User: A histidine sits on a helix in this site, with acidic side chains on either flank. The target is DNA protection during starvation protein, from the Terrabacteria group.

Target sequence: MQKTNIDVKGILNKLVANHGVLYTKLHQHHWYVQGASFYTLHEKFEELFGSVDSNNDVIAERLIAIGGQPFSTLSEYLEHASIEEKPYTKKVSAEDMVASVVHDYRILRDELVEGIELTGEAGDDCTQDMLIGYKTEIDKNIWMLQAFLGQSPLEGE

Starting minibinder: GEEERRAKREILRILRELFLALRRARYRANMDGDPASAEVLQALTRIVREMIKEVRREIREDQ

The two are predicted to dock like this:
């Protein structure tokens, strides 16, 4: 088995784990958000966890299609994810919730950049195309969430 | 050669792990209301990002 094919499978599975954790975090934000932006953010966080769920299914099925085995249990997600979670033990502002999502999407974006490079080295055009398209979506989400915070899309990079 | 390229890929892996650790630490410092630490961590993050860019460029030139 080529080393670059193993590296492609590895990065796809890292994305699967991160999506599993992020799905739960977006539900956490969806349930706990309070304040003047409640209706907007309650709905936005739901839109985002729907997108995370759909995109993860696409990634996991591509991983299967190229001969990999996706992480499929909560313990595997927690063990392998770079995205961190914790229970709310005190009140968290709506702005801090949005900042948390930006932070997490930038982690995903960096992994997508690595995946685009690895698939290019492997000659896996179909996986690369999928990752490029998803990175475009993530960049748009980062812009919109940063705009909510009153910040330009690249502030904090 | 091949051994030099392998070493650069290993360096790149290490730098990416360091970059993630720094990004997490900066995020925590901001959430803890510690702007002095966040500034130091941001400066380190920028340095590591530039190192990553340079190592990536070197790997491309060896192909």
């Amino acid at each position: 088995m080529q080393k670059t094919n193993i590296d492609v499978k590895g990065i796809l599975n890292k994305l699967v784990a991160n999506h599993g954790v992020l799905y739960t975090k977006l539900h956490q934000h969806h349930w706990y958000v309070q304040g003047a932006s409640f209706y907007t953010l309650h709905e936005k966080f739901e839109e985002l966890f729907g997108s995370v769920d759909s995109n993860n299914d696409v990634i996991a099925e591509r991983l299967i299609a190229i001969g990999g085995q996706p992480f499929s249990t909560l313990s595997e997600y927690l063990e392998h994810a770079s995205i961190e979670e914790k229970p709310y033990t005190k009140k968290v502002s709506a702005e801090d919730m949005v900042a948390s999502v930006v932070h997490d999407y930038r982690i995903l974006r960096d992994e997508l950049v690595e995946g685009i490079e690895l698939t290019g080295e492997a000659g896996d055009d179909c996986t690369q195309d999928m990752l490029i398209g998803y990175k475009t979506e993530i960049d748009k989400n980062i812009w919109m969430l940063q705009a909510f915070l009153g910040q330009s899309p690249l502030e904090g990079e | 050669g091949e051994e030099e390229r392998r070493a650069k890929r290993e360096i790149l892996r290490i730098l990416r792990e360091l970059f993630l650790a720094l990004r997490r630490a900066r995020y925590r410092a901001n959430m803890d209301g510690d702007p002095a630490s966040a500034e130091v961590l941001q400066a380190l993050t920028r340095i590591v990002r530039e190192m990553i860019k340079e190592v990536r460029r070197e790997i491309r030139e060896d192909q």

Reply: Every structure and change in binding here is computed, not measured. Substituted residues are always the binder's, and the residues they touch are the target's.

User: Tyr27, in the first helix, rests against Ser100 and that histidine, His103. Evaluate Tyr27→Glu.

Reply: Predicted affinity decreases sharply, and the candidate has no reliable pose. Glutamate probably fails to replace the ring's broad contact, and it brings negative charge to an acidic surface.

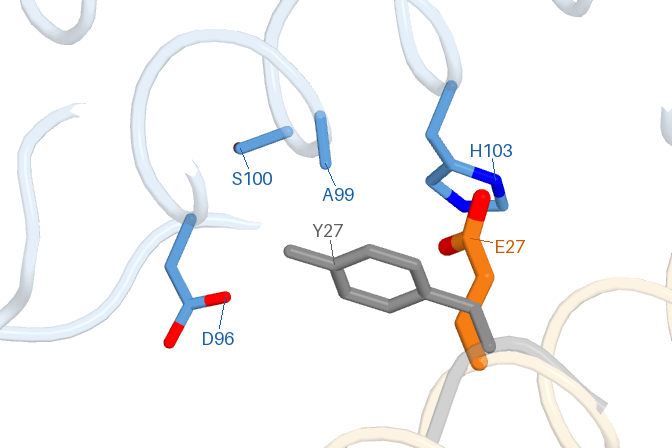
Tyr27→Glu laid onto the earlier pose near Ser100 and His103, with the old side chain gray, the new one orange and target residues blue. Only one of the repeated predictions is pictured each time, with dashes for its possible hydrogen bonds; the text follows the consensus of the predictions, so the two can differ.

User: Arg23 touches His103 and Arg106, lies near Arg109, and forms salt bridges with Asp110 and Glu157. True or false: Arg23→Phe favors binding.

Reply: False; it is predicted to disfavor binding heavily. No dependable pose emerges. Losing the salt bridges likely outweighs any relief from nearby positive charges.

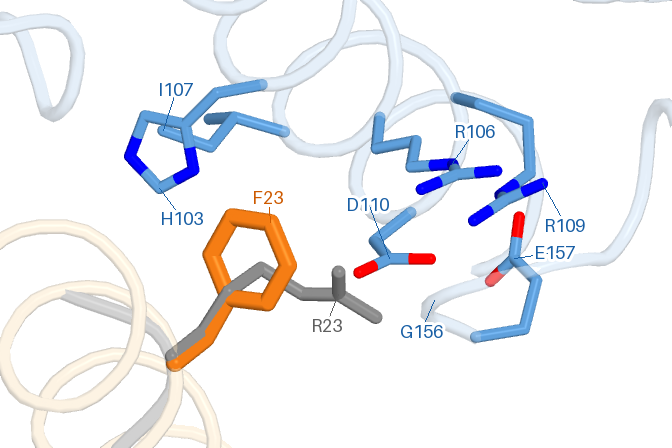
Arg23→Phe laid onto the earlier pose near the target's His103, Arg106, Asp110 and Glu157.

User: Arg24 hydrogen-bonds to the Ser82 backbone and pairs with Glu84, both in a loop. What would you expect from Arg24→Ala?

Reply: Much weaker predicted binding, with the placement uncertain. A methyl group presumably cannot hold that loop.

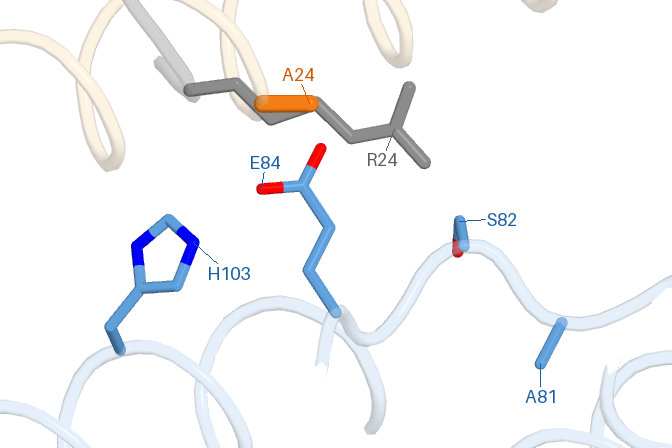
Arg24→Ala beside the target's Ser82 and Glu84.

User: Arg13 has no lasting contact, Phe19 grazes Asp110, Met31 meets Asp96, and the second helix's Arg56 pairs with Glu117. Which way does affinity move with Arg13→Asn, Phe19→Pro, Met31→Leu and Arg56→Ile together?

Reply: Downward, in the prediction, without a trustworthy pose. Proline may disrupt the helix and isoleucine cannot form a salt bridge, but no single substitution can be blamed.

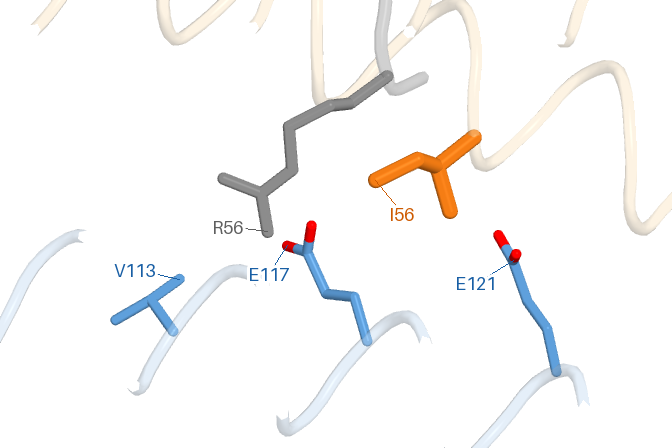
Arg56→Ile near the target's Glu117.

User: Back to Arg24, with its hold on Ser82 and Glu84. Is Arg24→His a gain or a loss?

Reply: A predicted gain, and it becomes the current lead. Histidine gives up the salt bridge but keeps the Ser82 bond and Glu84 contact, while touching and hydrogen-bonding to His103. Its compact polar ring seems to link the target's loop and helix.

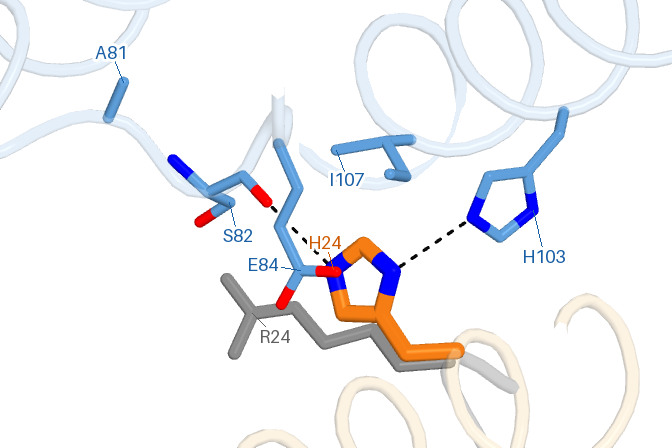
Arg24→His among the target's Ser82, Glu84 and His103.

User: Tyr27 still lies against Ser100 and His103. Evaluate Tyr27→Phe.

Reply: Computed affinity increases, and the current lead takes this substitution too. The ring keeps both contacts and adds Ala99, although the binder's Gln42 loses its hydrogen bond to the Glu157 backbone. The patch apparently suits a ring without the polar hydroxyl.

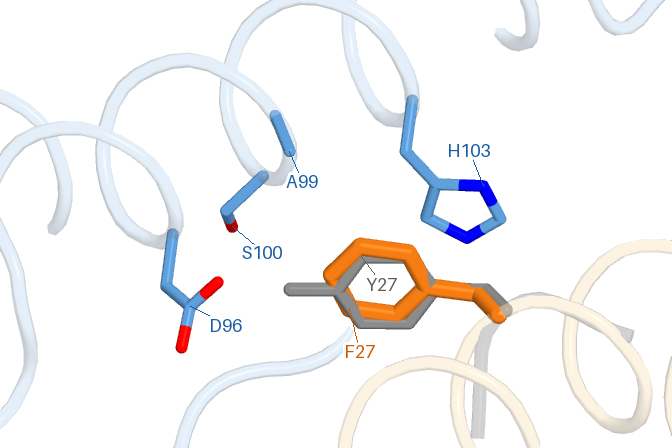
Tyr27→Phe against the target's Ala99, Ser100 and His103.

User: Arg9 skims Glu121, Arg16 pairs with Glu114, Leu20 nestles against Ser82 and Ile107, and Met31 meets Asp96. True or false: combining Arg9→Asn, Arg16→Tyr, Leu20→Tyr and Met31→Asn helps.

Reply: False; modelled binding is far weaker, and no pose is convincing. A lost salt bridge or crowding at position 20 could contribute, but the effects cannot be separated.

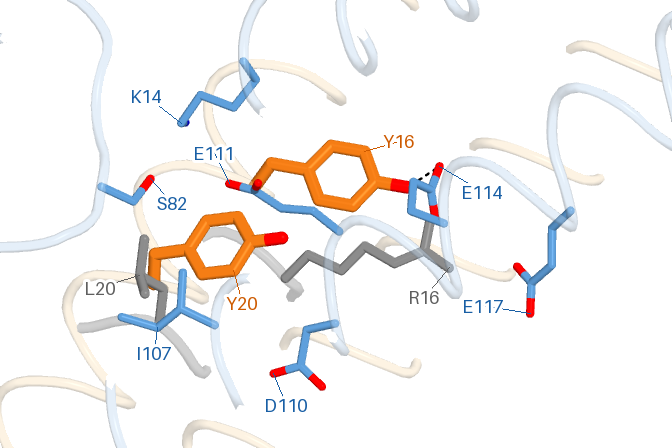
Leu20→Tyr and Arg16→Tyr near the target's Ser82, Ile107 and Glu114.

User: What would Leu20→Phe alone do at that contact with Ser82 and Ile107?

Reply: Weaken binding greatly, by the prediction, leaving no settled pose. The space probably fits leucine but not a larger, rigid ring.

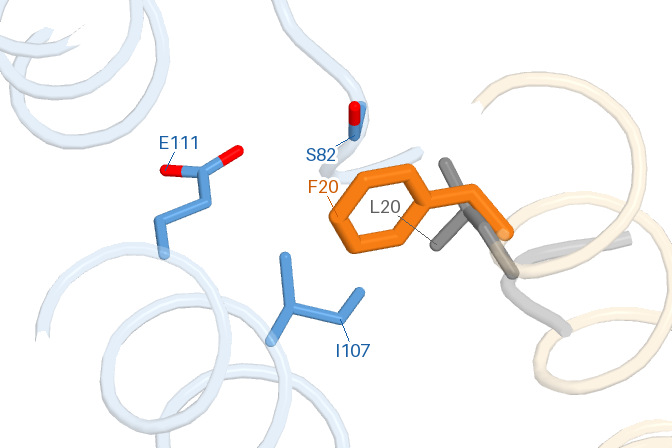
Leu20→Phe beside the target's Ser82 and Ile107.

User: Phe27 covers Ala99, Ser100 and His103. Where does affinity go with Phe27→Leu?

Reply: Steeply downward, as computed, with no clear placement. Since leucine and glutamate both fare badly, this patch seems to need a flat aromatic face rather than just a hydrophobic group.

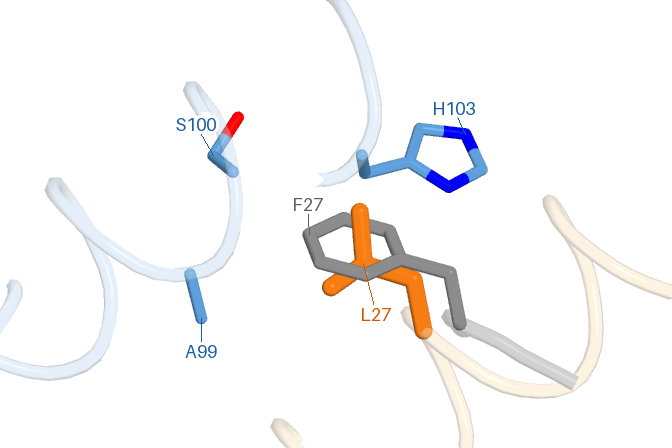
Phe27→Leu near the target's Ala99, Ser100 and His103.

User: Phe19 only brushes Asp110. Is Phe19→Arg a gain or a loss?

Reply: Seemingly a wash in the prediction, so it is not adopted. Arginine forms a salt bridge with Asp110, while the binder's Arg23 loses contact with His103 and sits farther from Arg106. These shifts may cancel.

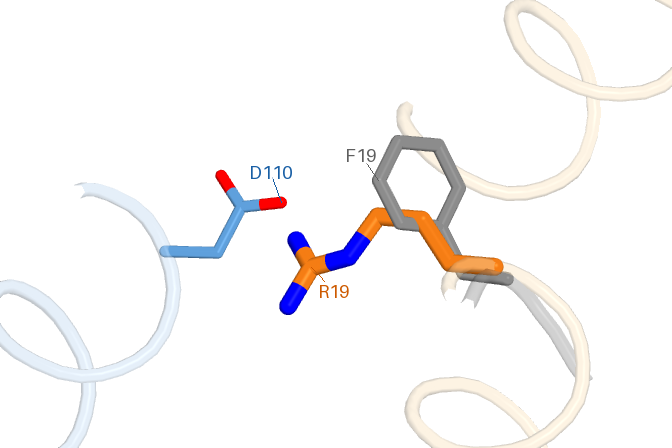
Phe19→Arg beside the target's Asp110.

User: Gln42, in the second helix, now has no stable partner. Evaluate Gln42→Leu.

Reply: Predicted affinity increases, making this the current lead. Leucine settles against Gly156 at the target's tail. The binder's Arg46 gains a hydrogen bond to the Glu157 backbone, while its Arg26 loses one to Gly156. Nonpolar contact may help seat the tail.

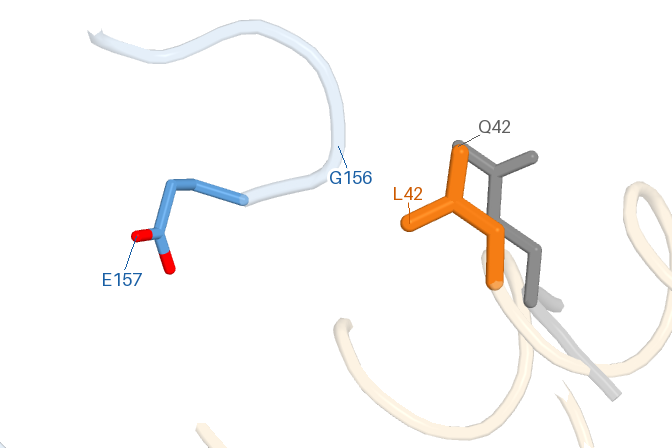
Gln42→Leu beside the target's Gly156 and Glu157.

User: Phe19 grazes Asp110, while Arg13, Leu41 and Leu44 make no consistent contact. True or false: Arg13→Thr, Phe19→Arg, Leu41→Tyr and Leu44→Gly together favor binding.

Reply: True, according to the prediction, and all four enter the current lead. Arg19 pairs with Asp110, Thr13 brushes Asn5, and Tyr41 and Gly44 stay off the target. The binder's Arg23 moves away from Arg106, and its Arg49 leaves both the like-charged Arg109 and a salt bridge with Glu157. Reduced repulsion may help, but no substitution earns individual credit, and Phe19→Arg alone looks neutral on the earlier lead.

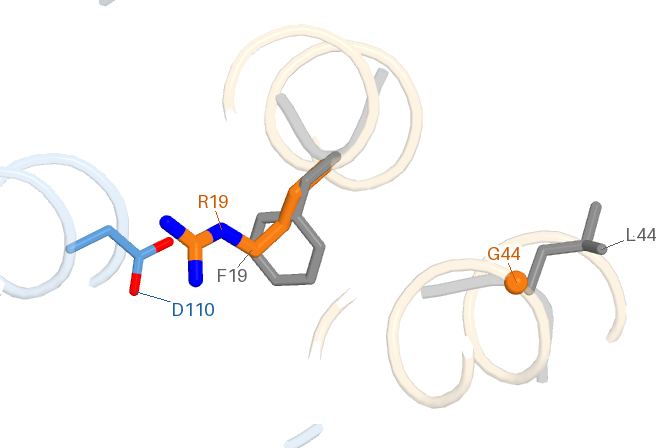
Phe19→Arg and Leu44→Gly, with the target's Asp110.

User: Glu61, near the binder's end, has no regular contact. What would you expect from Glu61→Ala?

Reply: Probably nothing; predicted binding is similar, and the current lead stands. Alanine also stays clear of the target.

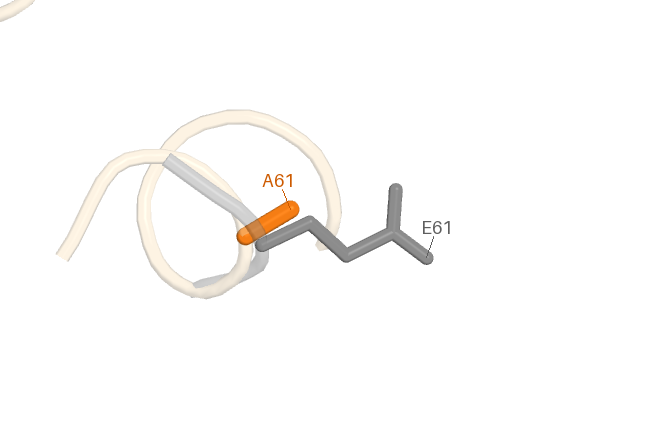
Glu61→Ala, with no target residue close enough to draw.

User: Ala36, early in the second helix, has no partner either. Which way does affinity move with Ala36→Glu?

Reply: It stays about put in the model, so Ala36 remains. The new charge is likely too distant from the target to matter.

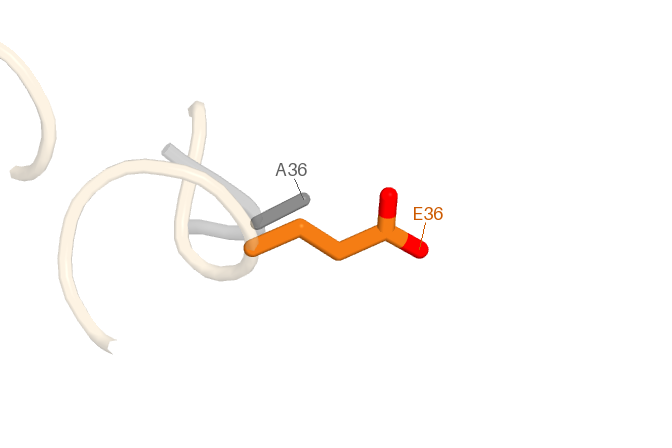
Ala36→Glu, with no target residue in range.

User: His24 hydrogen-bonds to Ser82 and His103 and touches Glu84. Is His24→Asn a gain or a loss?

Reply: A predicted loss. Asparagine keeps the His103 bond but loses Ser82 and Glu84. Like alanine, it seems too short to engage the loop that arginine and histidine both reach.

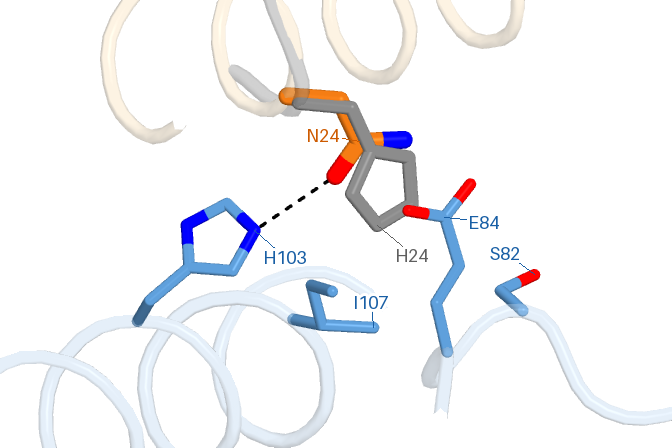
His24→Asn among the target's Ser82, Glu84 and His103.

User: Ile14, in the first helix, makes no sustained target contact. Evaluate Ile14→Ser.

Reply: No discernible effect on computed affinity, so Ile14 stays. Serine finds no partner either.

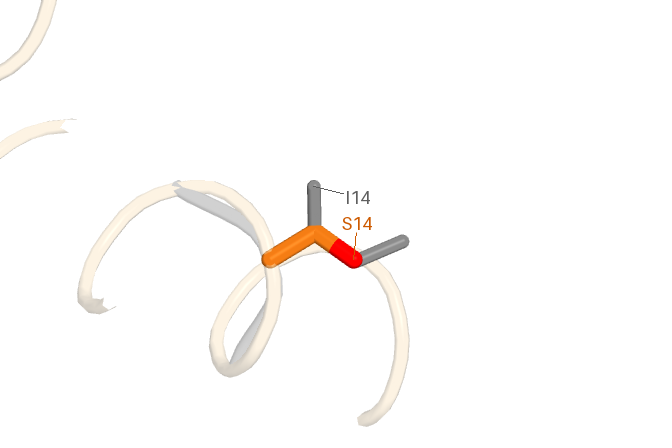
Ile14→Ser, with no target residue nearby to draw.

User: Arg9 lightly touches Asn5 and Glu121. True or false: Arg9→Leu favors binding.

Reply: False; predicted binding is essentially unaffected, and Arg9 stays. Leucine brushes only Asn5, suggesting that the Glu121 contact contributes little.

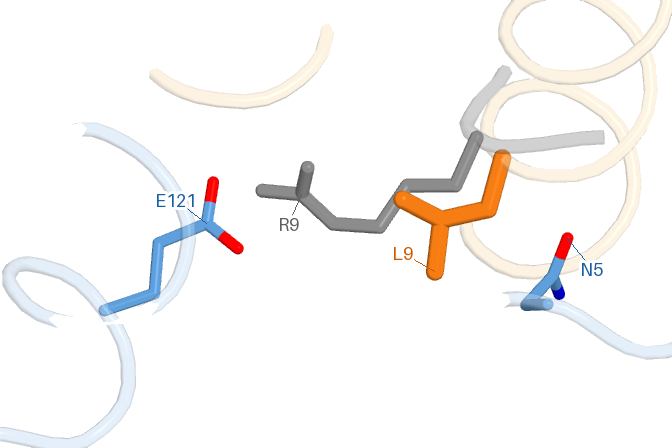
Arg9→Leu near the target's Asn5 and Glu121.

User: Which design is best overall, and what does this target want?

Reply: The best carries Arg13→Thr, Phe19→Arg, Arg24→His, Tyr27→Phe, Leu41→Tyr, Gln42→Leu and Leu44→Gly. It is predicted to bind far better than the start, with a confidently modelled interface.

Final sequence: GEEERRAKREILTILRELRLALRHARFRANMDGDPASAEVYLAGTRIVREMIKEVRREIREDQ

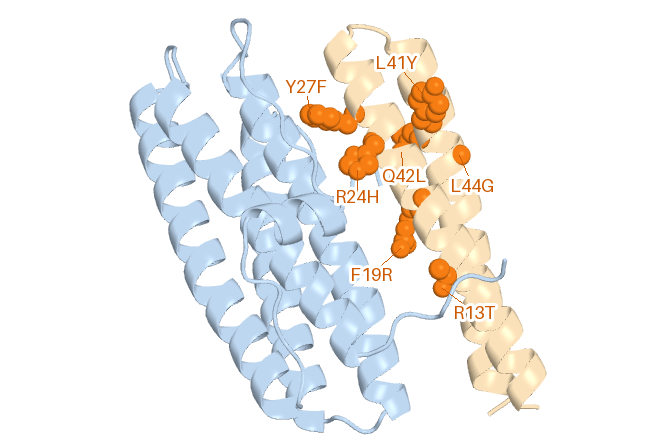
The final complex, with the target pale blue, the binder pale orange and the substituted side chains as orange spheres.

The predictions favor a first helix that surrounds the target's His103 region with well-fitted side chains. Binder position 27 wants an aromatic ring, preferably phenylalanine, over Ala99, Ser100 and His103. Position 24 does best with histidine, linking the Ser82 loop to His103. Position 20 suits leucine against Ile107, and position 23 suits arginine paired with Asp110. On the second helix, leucine at 42 is favored against Gly156.

Binder arginines at 16, 19, 28 and 56 meet the acidic rim of Glu114, Asp110, Glu84 and Glu117, though their individual worth is unproven. Positions 9, 14, 36 and 61 tolerate the substitutions tried. The predictions argue against removing the ring at 27, shortening 24 to alanine or asparagine, and placing a bulky aromatic at 20 or 23.